Side-chain swaps in a nanobody against a head-tail adaptor protein

The target was a head-tail adaptor protein from Bacillota: MPLIKNVNELTSRIHFKQPKYGKNKIGDTVVIGYEDKATIWGKVLKRSVTNTYIGGANWADNKVQVAIRHYQKIVISHGDYLTFDSDTQTYSVKEIYRDISEKEYDTLVCEEVKIK

The starting nanobody, numbered sequentially along its chain, was: EVQLVESGGGLVQPGGSLRLSCAASGRTSSIRSMAWFRQAPGQEREFVAGIILGYGRILYADSVRGRFTNSRDNSKNTLYLQMNSLRAEDTAVYYCAASKYYLIDIESFYLGINYWGQGTLVTVSS

Here is the predicted structure of the unmutated complex.
Amino acid sequence: MPLIKNVNELTSRIHFKQPKYGKNKIGDTVVIGYEDKATIWGKVLKRSVTNTYIGGANWADNKVQVAIRHYQKIVISHGDYLTFDSDTQTYSVKEIYRDISEKEYDTLVCEEVKIK
Amino acid sequence: EVQLVESGGGLVQPGGSLRLSCAASGRTSSIRSMAWFRQAPGQEREFVAGIILGYGRILYADSVRGRFTNSRDNSKNTLYLQMNSLRAEDTAVYYCAASKYYLIDIESFYLGINYWGQGTLVTVSS
Repeated sequence: MPLIKNVNELTSRIHFKQPKYGKNKIGDTVVIGYEDKATIWGKVLKRSVTNTYIGGANWADNKVQVAIRHYQKIVISHGDYLTFDSDTQTYSVKEIYRDISEKEYDTLVCEEVKIK
Repeated sequence: EVQLVESGGGLVQPGGSLRLSCAASGRTSSIRSMAWFRQAPGQEREFVAGIILGYGRILYADSVRGRFTNSRDNSKNTLYLQMNSLRAEDTAVYYCAASKYYLIDIESFYLGINYWGQGTLVTVSS
């Protein structure tokens, strides 16, 4: 069965951001922040959590898979960031699976970004 | 463009408290991060506290952690710095700063500020 049967299933508003690069004092290119790129409707397909304990502290890594329309005005790239309206967590786009055969919905595999 | 106006500076005794305010005006919908910096005479400007809008992460310099509280009133586009347990070394001109980028760490605040206020003087002396 297809993961998405019609566009009405795309009920999550997804805010994509792209990296902003700068130079530090010694001239290395570093990511200094992110800027808004696009807001796209999508569907959350899967959520998972991986817990890692370091120094007695719990480090939870959240993963999410989302579907968006195959055809988009703005290209979503590896390393782009996204957030949802209902979630304060930021995710980084790690893998993009394009729907080559049907050209209807692409899948993004995203991982939690640890800030600081 | 964005205008930032600080207020609340003054003279206070060691151990005292003071609350700084920064009113943002103009194209404030473009702001994605805000911060307080300070500069003592003869020294470089240093980061004090920052807030990343959207998901609300707040960052503090080690020298002020636990004593200063950074907060924001979204309805008034106003950033606050509550300064408690003030020490002589906190004496400086305090600057409000803002960025159109979602900055990610203290180093990024040093690199990515787009707008600066004029500053408000805080003097801590007995």

Every structure described here, and every gain, loss or tie in binding, was computed rather than measured.

1. The predicted effect of R57W/Y101E/Y102D was much weaker binding. In the starting design, the first template, binder R57 in CDR2 hydrogen-bonded to the backbone of target I115. In CDR3, Y101 lay against target K20 and E35, while Y102 hydrogen-bonded to target D36 and the Y34 backbone. The variant could not be placed reliably. Trading two rings for carboxylates beside the target's acidic E35 and D36 plausibly cost packing and added repulsion.

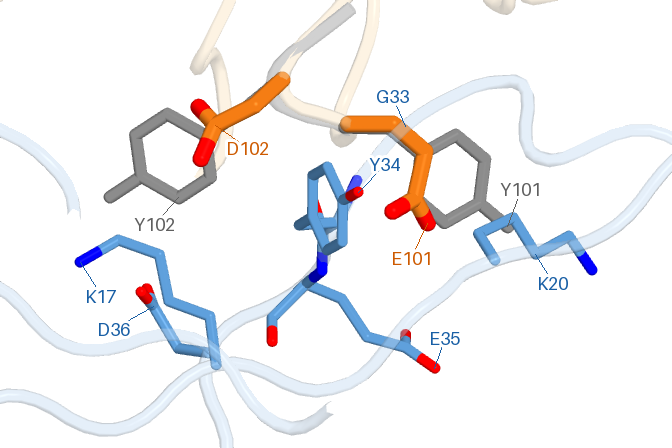
Y101E and Y102D, overlaid on the template's pose near target K17, K20, Y34, E35 and D36, with old side chains gray, new ones orange and target residues blue. Here and below, any dashes link polar atoms that lie close in one sampled model; the text follows the consensus of the predictions, so the two can differ.

2. The binder bearing R57V/Y101W/L103P was predicted to engage the target about as tightly as the template, which was kept. Binder V57 gave up the arginine's contacts with target I115 and K116. W101 still met target K20 but exchanged E35 for I32 and G33, and binder position 103 remained marginal. Either the lost contacts mattered little or the swaps offset one another.

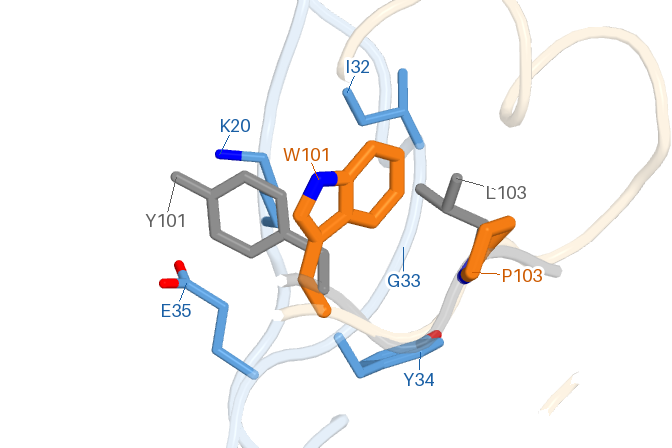
Y101W and L103P beside target K20, I32, G33 and E35.

3. Relative to the template, L59V/S108V/G112S made the nanobody a better predicted binder. In CDR2, position 59 shifted from target K116 to I115. In CDR3, V108 surrendered serine's hydrogen bond to the target I32 backbone but covered both V30 and I32, and S112 settled against I32, which glycine had only grazed. Binder framework residue E44 also gained a salt bridge to target K25. Fuller burial of the nonpolar patch may have helped, though no swap was tested alone. This variant became the template.

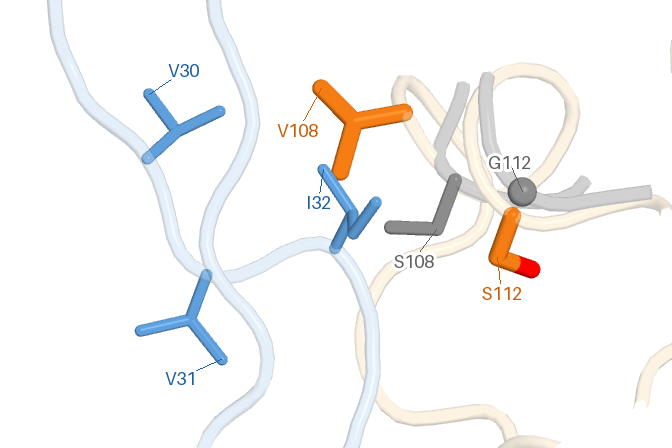
S108V and G112S beside target V30, V31 and I32.

4. With R32T/Y102S/L103W, the nanobody was predicted to rank far below the template as a binder. In CDR1, T32 lost the arginine's salt bridge to target D36. Binder S102 preserved the backbone pairing with target Y34 but lost the tyrosine's contacts with K17, E35 and D36, while binder W103 only skimmed the surface. Releasing target D36 from both partners was a plausible cause.

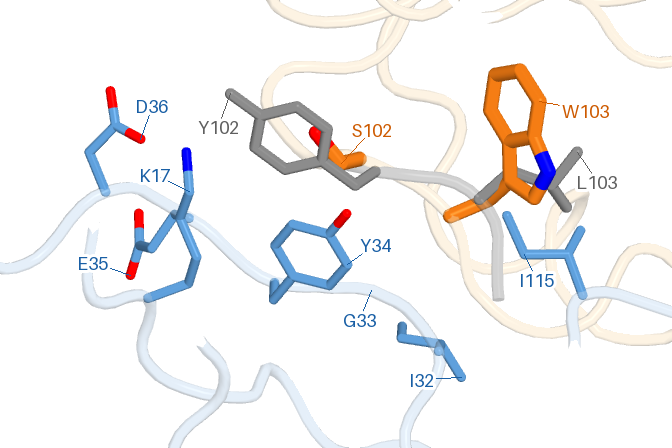
Y102S and L103W near target K17, Y34, D36 and I115.

5. The bottom line on R32H/I104M/I106E was poorer predicted binding. Binder H32, shorter than arginine and mostly uncharged, scarcely reached target D36. In CDR3, I104 had nestled among target V31, G33, Y34, Y81 and V113, whereas methionine met only the two tyrosines. Binder E106 left target K116 despite their opposite charges. Each swap removed contacts, so any could have contributed.

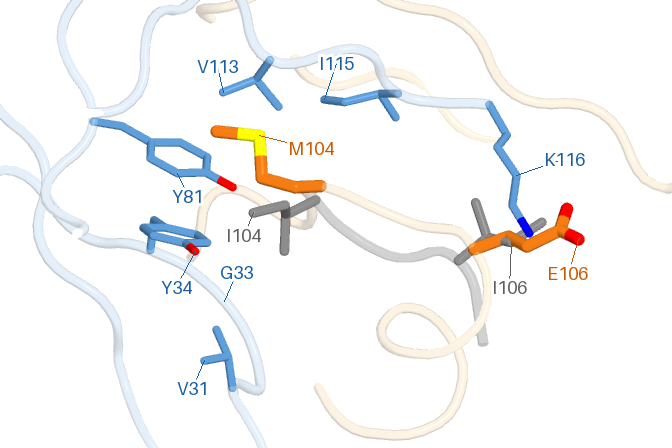
I104M and I106E near target V31, Y34, Y81, V113 and K116.

6. The expected effect of Y101L/L103D was a large drop in binding. Binder L101 retained all the tyrosine's target neighbors, and D103 rested against target Y34. However, binder I104 lost target G33 and Y34, and binder V59 lost target I115. Pressing a carboxylate against an aromatic residue may have carried a desolvation cost and unsettled the loop, although the missing ring at 101 could also have mattered.

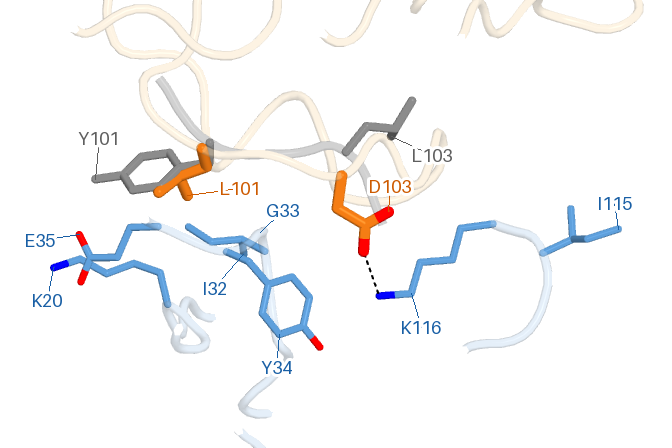
Y101L and L103D near target K20, I32, Y34 and E35.

7. The binder bearing R57T/I104E was modelled as holding the target about as tightly as the template, and was not adopted. Binder T57 only brushed target I115, where arginine had packed. E104 lost target V31, G33 and V113, but hydrogen-bonded to Y81 and gained both a salt bridge and a backbone hydrogen bond with K116. These polar partners apparently compensated for the lost nonpolar packing.

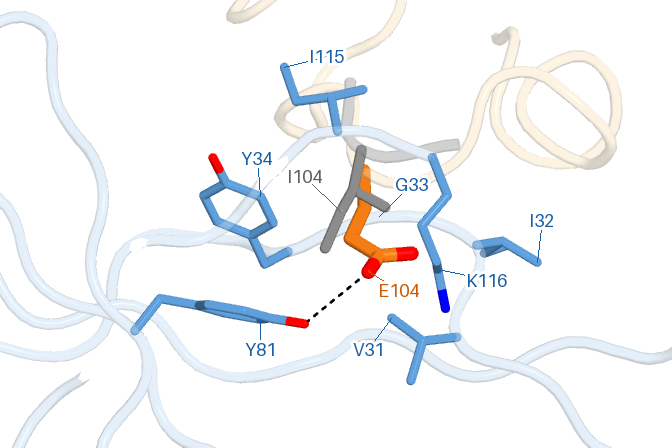
I104E among target V31, Y34, Y81 and K116.

8. Relative to the template, Y102W/I106Y made the nanobody a far poorer binder in the prediction. Binder W102 kept hydrogen bonds to target Y34 and D36, and Y106 still lay against target K116. Packing was lost between binder 102 and target D36, binder I104 and target G33, and binder V59 and target I115. The larger rings may have fitted badly, but these modest changes did not fully explain the drop.

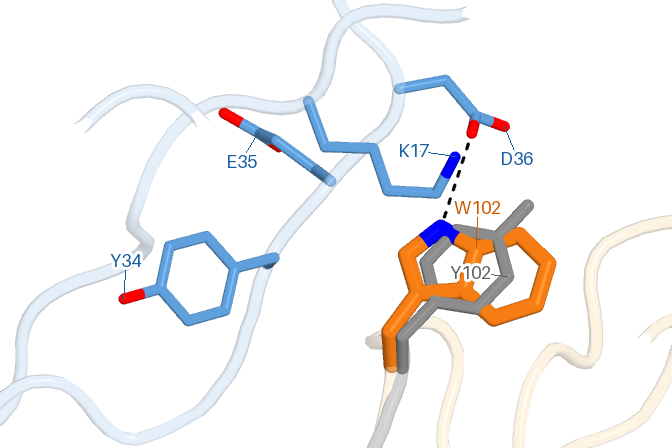
Y102W beside target K17, Y34, E35 and D36.

9. With Y102N/I106Q/S112V, the binder was expected to fall far below the template. No dependable complex emerged, leaving only the old contacts as evidence. Binder Y102 had spanned target K17, Y34, E35 and D36, a surface asparagine was probably too small to cover. The other swaps altered the binder's partners for target K116 and I32 and may have added to the loss.

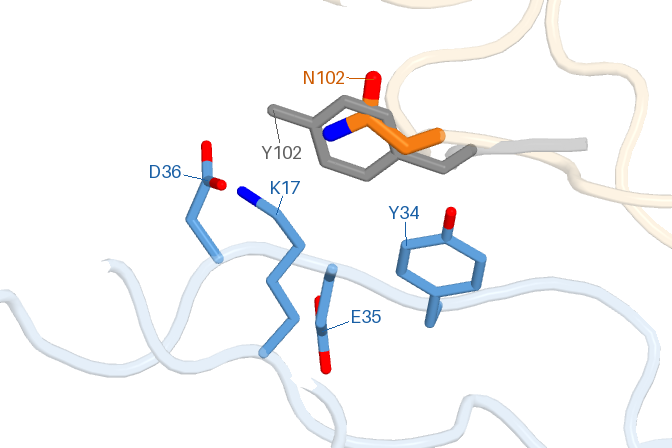
Y102N, overlaid on the template's pose near target K17, Y34, E35 and D36.

10. For Y102L/D105Q/S112A, the computed verdict was much poorer binding. The new binding geometry was uncertain, but leucine lacked the hydroxyl with which binder Y102 could bond to target D36. Neutral Q105 could not reproduce the salt bridge from binder D105 to target K116, and A112 removed a hydroxyl beside target I32. The result suggested that hydrophobic bulk alone was insufficient at binder position 102.

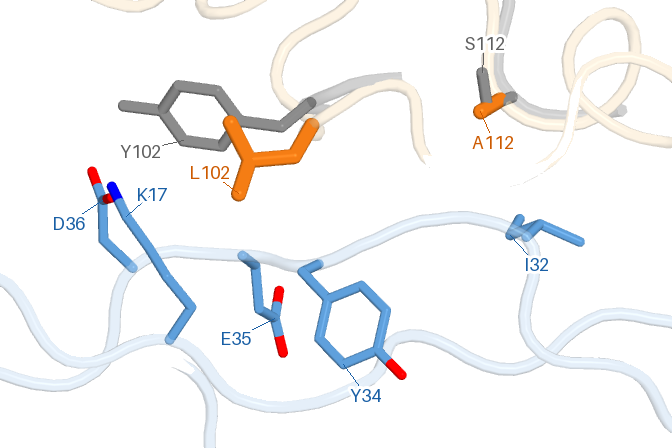
Y102L and S112A near target K17, I32, Y34 and D36.

11. Y55R/Y102Q/L111P was predicted to weaken binding greatly. In the template, Y55 in CDR2 touched target T88, and L111 in CDR3 leaned on target I32. The variant had no trustworthy placement. Flexible glutamine may have been a poor substitute for the ring at binder position 102, while proline could have bent CDR3 away from target I32.

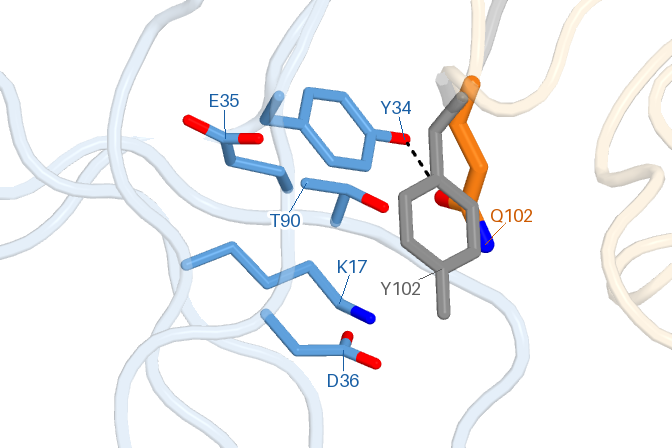
Y102Q near target K17, Y34, E35, D36 and T90.

12. The binder bearing Y55N/I104Y was expected to bind about as tightly as the template, which stayed in place. Binder N55 remained against target T88 and added a hydrogen bond to its backbone. Y104 kept target V31, Y34 and Y81, exchanging G33 and V113 for packing and backbone pairing with K116. As in variant 7, binder position 104 seemed to accept a different side chain when new contacts replaced the old.

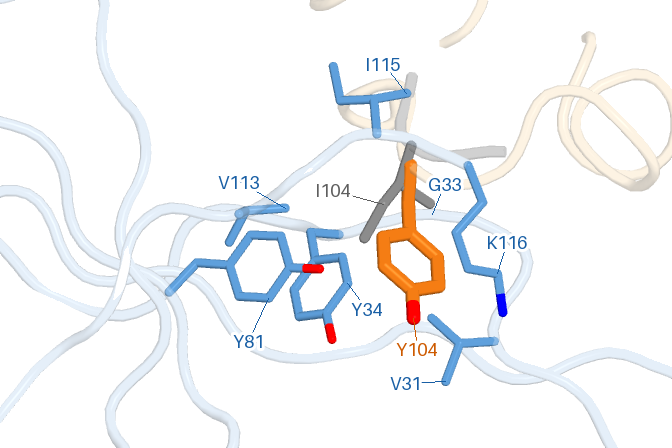
I104Y among target V31, Y34, Y81, V113 and K116.

13. Compared with the template, Y55F/L103N/F109Y gave a poorer predicted binder. Binder F55 moved from target T88 to K17 and T83, N103 hydrogen-bonded to the target I32 backbone, and Y109 lost a glancing contact with that isoleucine. Binder Y102, I104 and V108 each lost a packing partner as well. The interface appeared to have shifted, gaining contacts at the expense of established CDR3 packing.

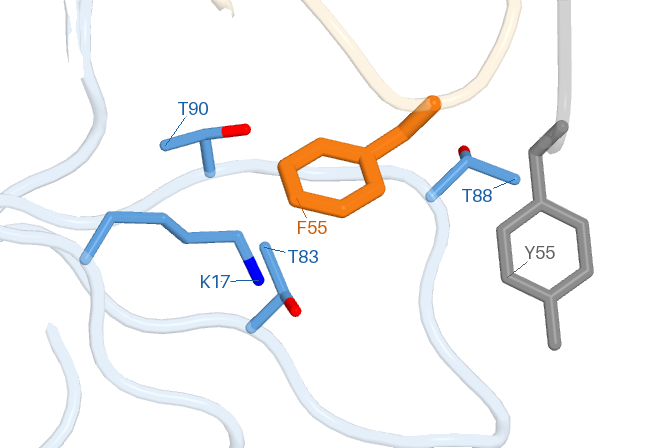
Y55F near target K17, T83, T88 and T90, with the old binder overlaid on the new pose.

14. With Y55F/L111T, the nanobody ranked far below the template in predicted binding. Its position on the target could not be settled. Because F55 had allowed a defined complex in variant 13, suspicion fell on T111, which put a short, polar side chain where leucine had covered target I32. The differing companion swaps left that inference unproven.

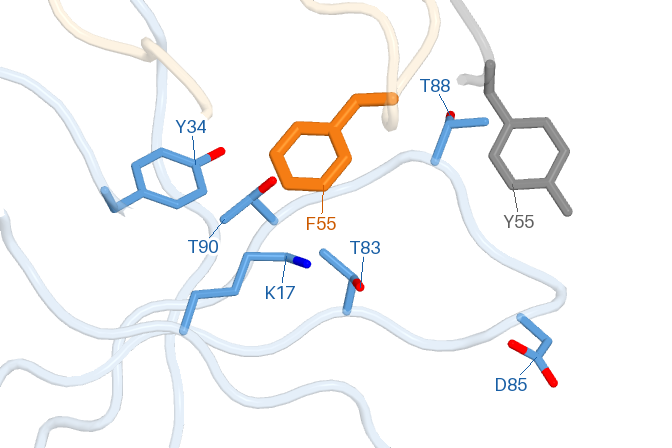
Y55F, overlaid on the template's pose near target K17, T83, D85 and T88.

15. The bottom line on Y55D/D105S was improved predicted binding. Binder D55 stayed against target T88, while S105 gave up the salt bridge to target K116. The gains appeared at the unchanged binder R57, which left target I115 to lie against T88 and hydrogen-bond to the T88 backbone and to T90. A smaller, acidic neighbor at 55 may have helped orient this arginine, though neither swap was isolated. This variant became the template.

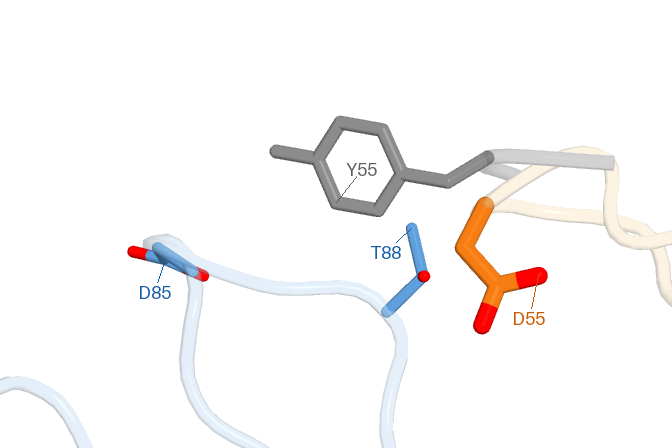
Y55D beside target D85 and T88.

16. The computed effect of R57A/Y101W was much weaker binding. Binder A57 lost the hydrogen bonds to target T88 and T90. W101 kept target K20 and E35 but lost G33 and Y34, and binder Y102 lost a hydrogen bond to target K17. Shortening R57 had been tolerated in variants 2 and 7, and W101 in variant 2, so the arginine may have become important only with its new partners. Tryptophan may also have suited this template less well.

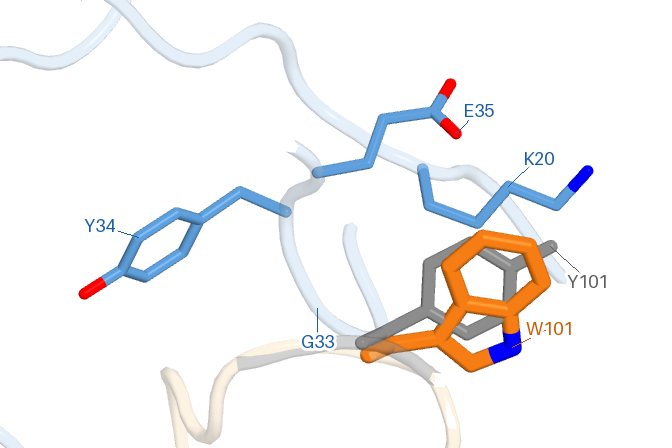
Y101W beside target K20, G33, Y34 and E35.

17. The binder bearing Y102W/I106Y/L111A was predicted to engage the target far less tightly than the template. There, binder Y102 hydrogen-bonded to target K17, Y34 and D36, and binder I106 paired with the target K116 backbone. The swaps of variant 8, now combined with a trimmed side chain facing target I32, yielded no reliable complex. This was consistent with a supporting role for binder L111, although the template had also changed.

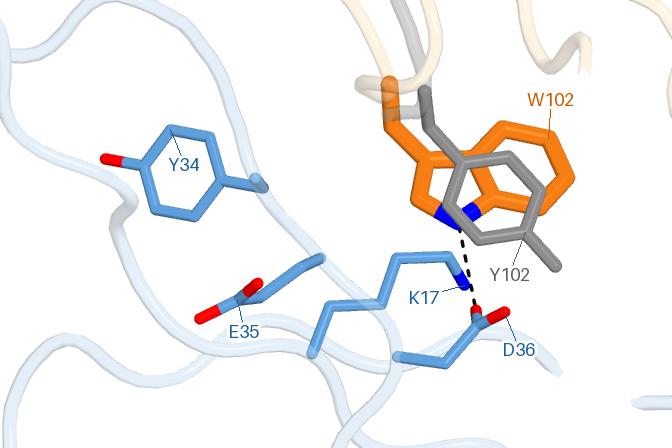
Y102W near target K17, Y34, E35 and D36.

The best design was variant 15, carrying Y55D/L59V/D105S/S108V/G112S. It was predicted to bind far better than the start, with moderate confidence in its modelled interface. Its sequence was: EVQLVESGGGLVQPGGSLRLSCAASGRTSSIRSMAWFRQAPGQEREFVAGIILGDGRIVYADSVRGRFTNSRDNSKNTLYLQMNSLRAEDTAVYYCAASKYYLISIEVFYLSINYWGQGTLVTVSS

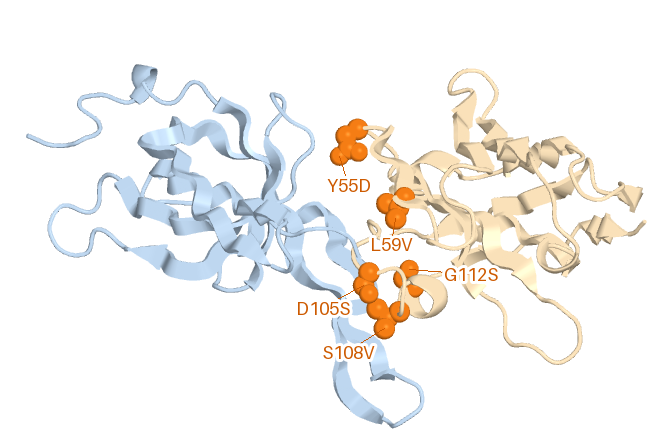
The whole final complex, with the target pale blue, the binder pale orange and side chains that differ from the start as orange spheres.

The predictions favored a CDR3 laid along target residues V30 to D36. The clearest preference was tyrosine at binder position 102, combining ring packing with hydrogen bonds to target K17, Y34 and D36. Every variant replacing it fared far worse, though always alongside other swaps. Beside it, the favored binder had Y101 across target K20 and E35, and R32 paired with target D36. The nonpolar patch at target V30 and I32 suited binder V108 and L111, with a small serine at 112. Binder position 104 was more permissive, accepting isoleucine, glutamate or tyrosine near target Y34 and Y81.

Around this core, the predictions favored binder V59 and I106 against target I115 and K116, binder E44 opposite target K25, and binder R57 bonded to target T88 and T90, an arrangement that came with binder D55 and S105. They argued against replacing binder Y102, even with tryptophan, shortening binder L111, breaking the salt bridge to target D36, or removing binder R57 once it had reached the target's threonines.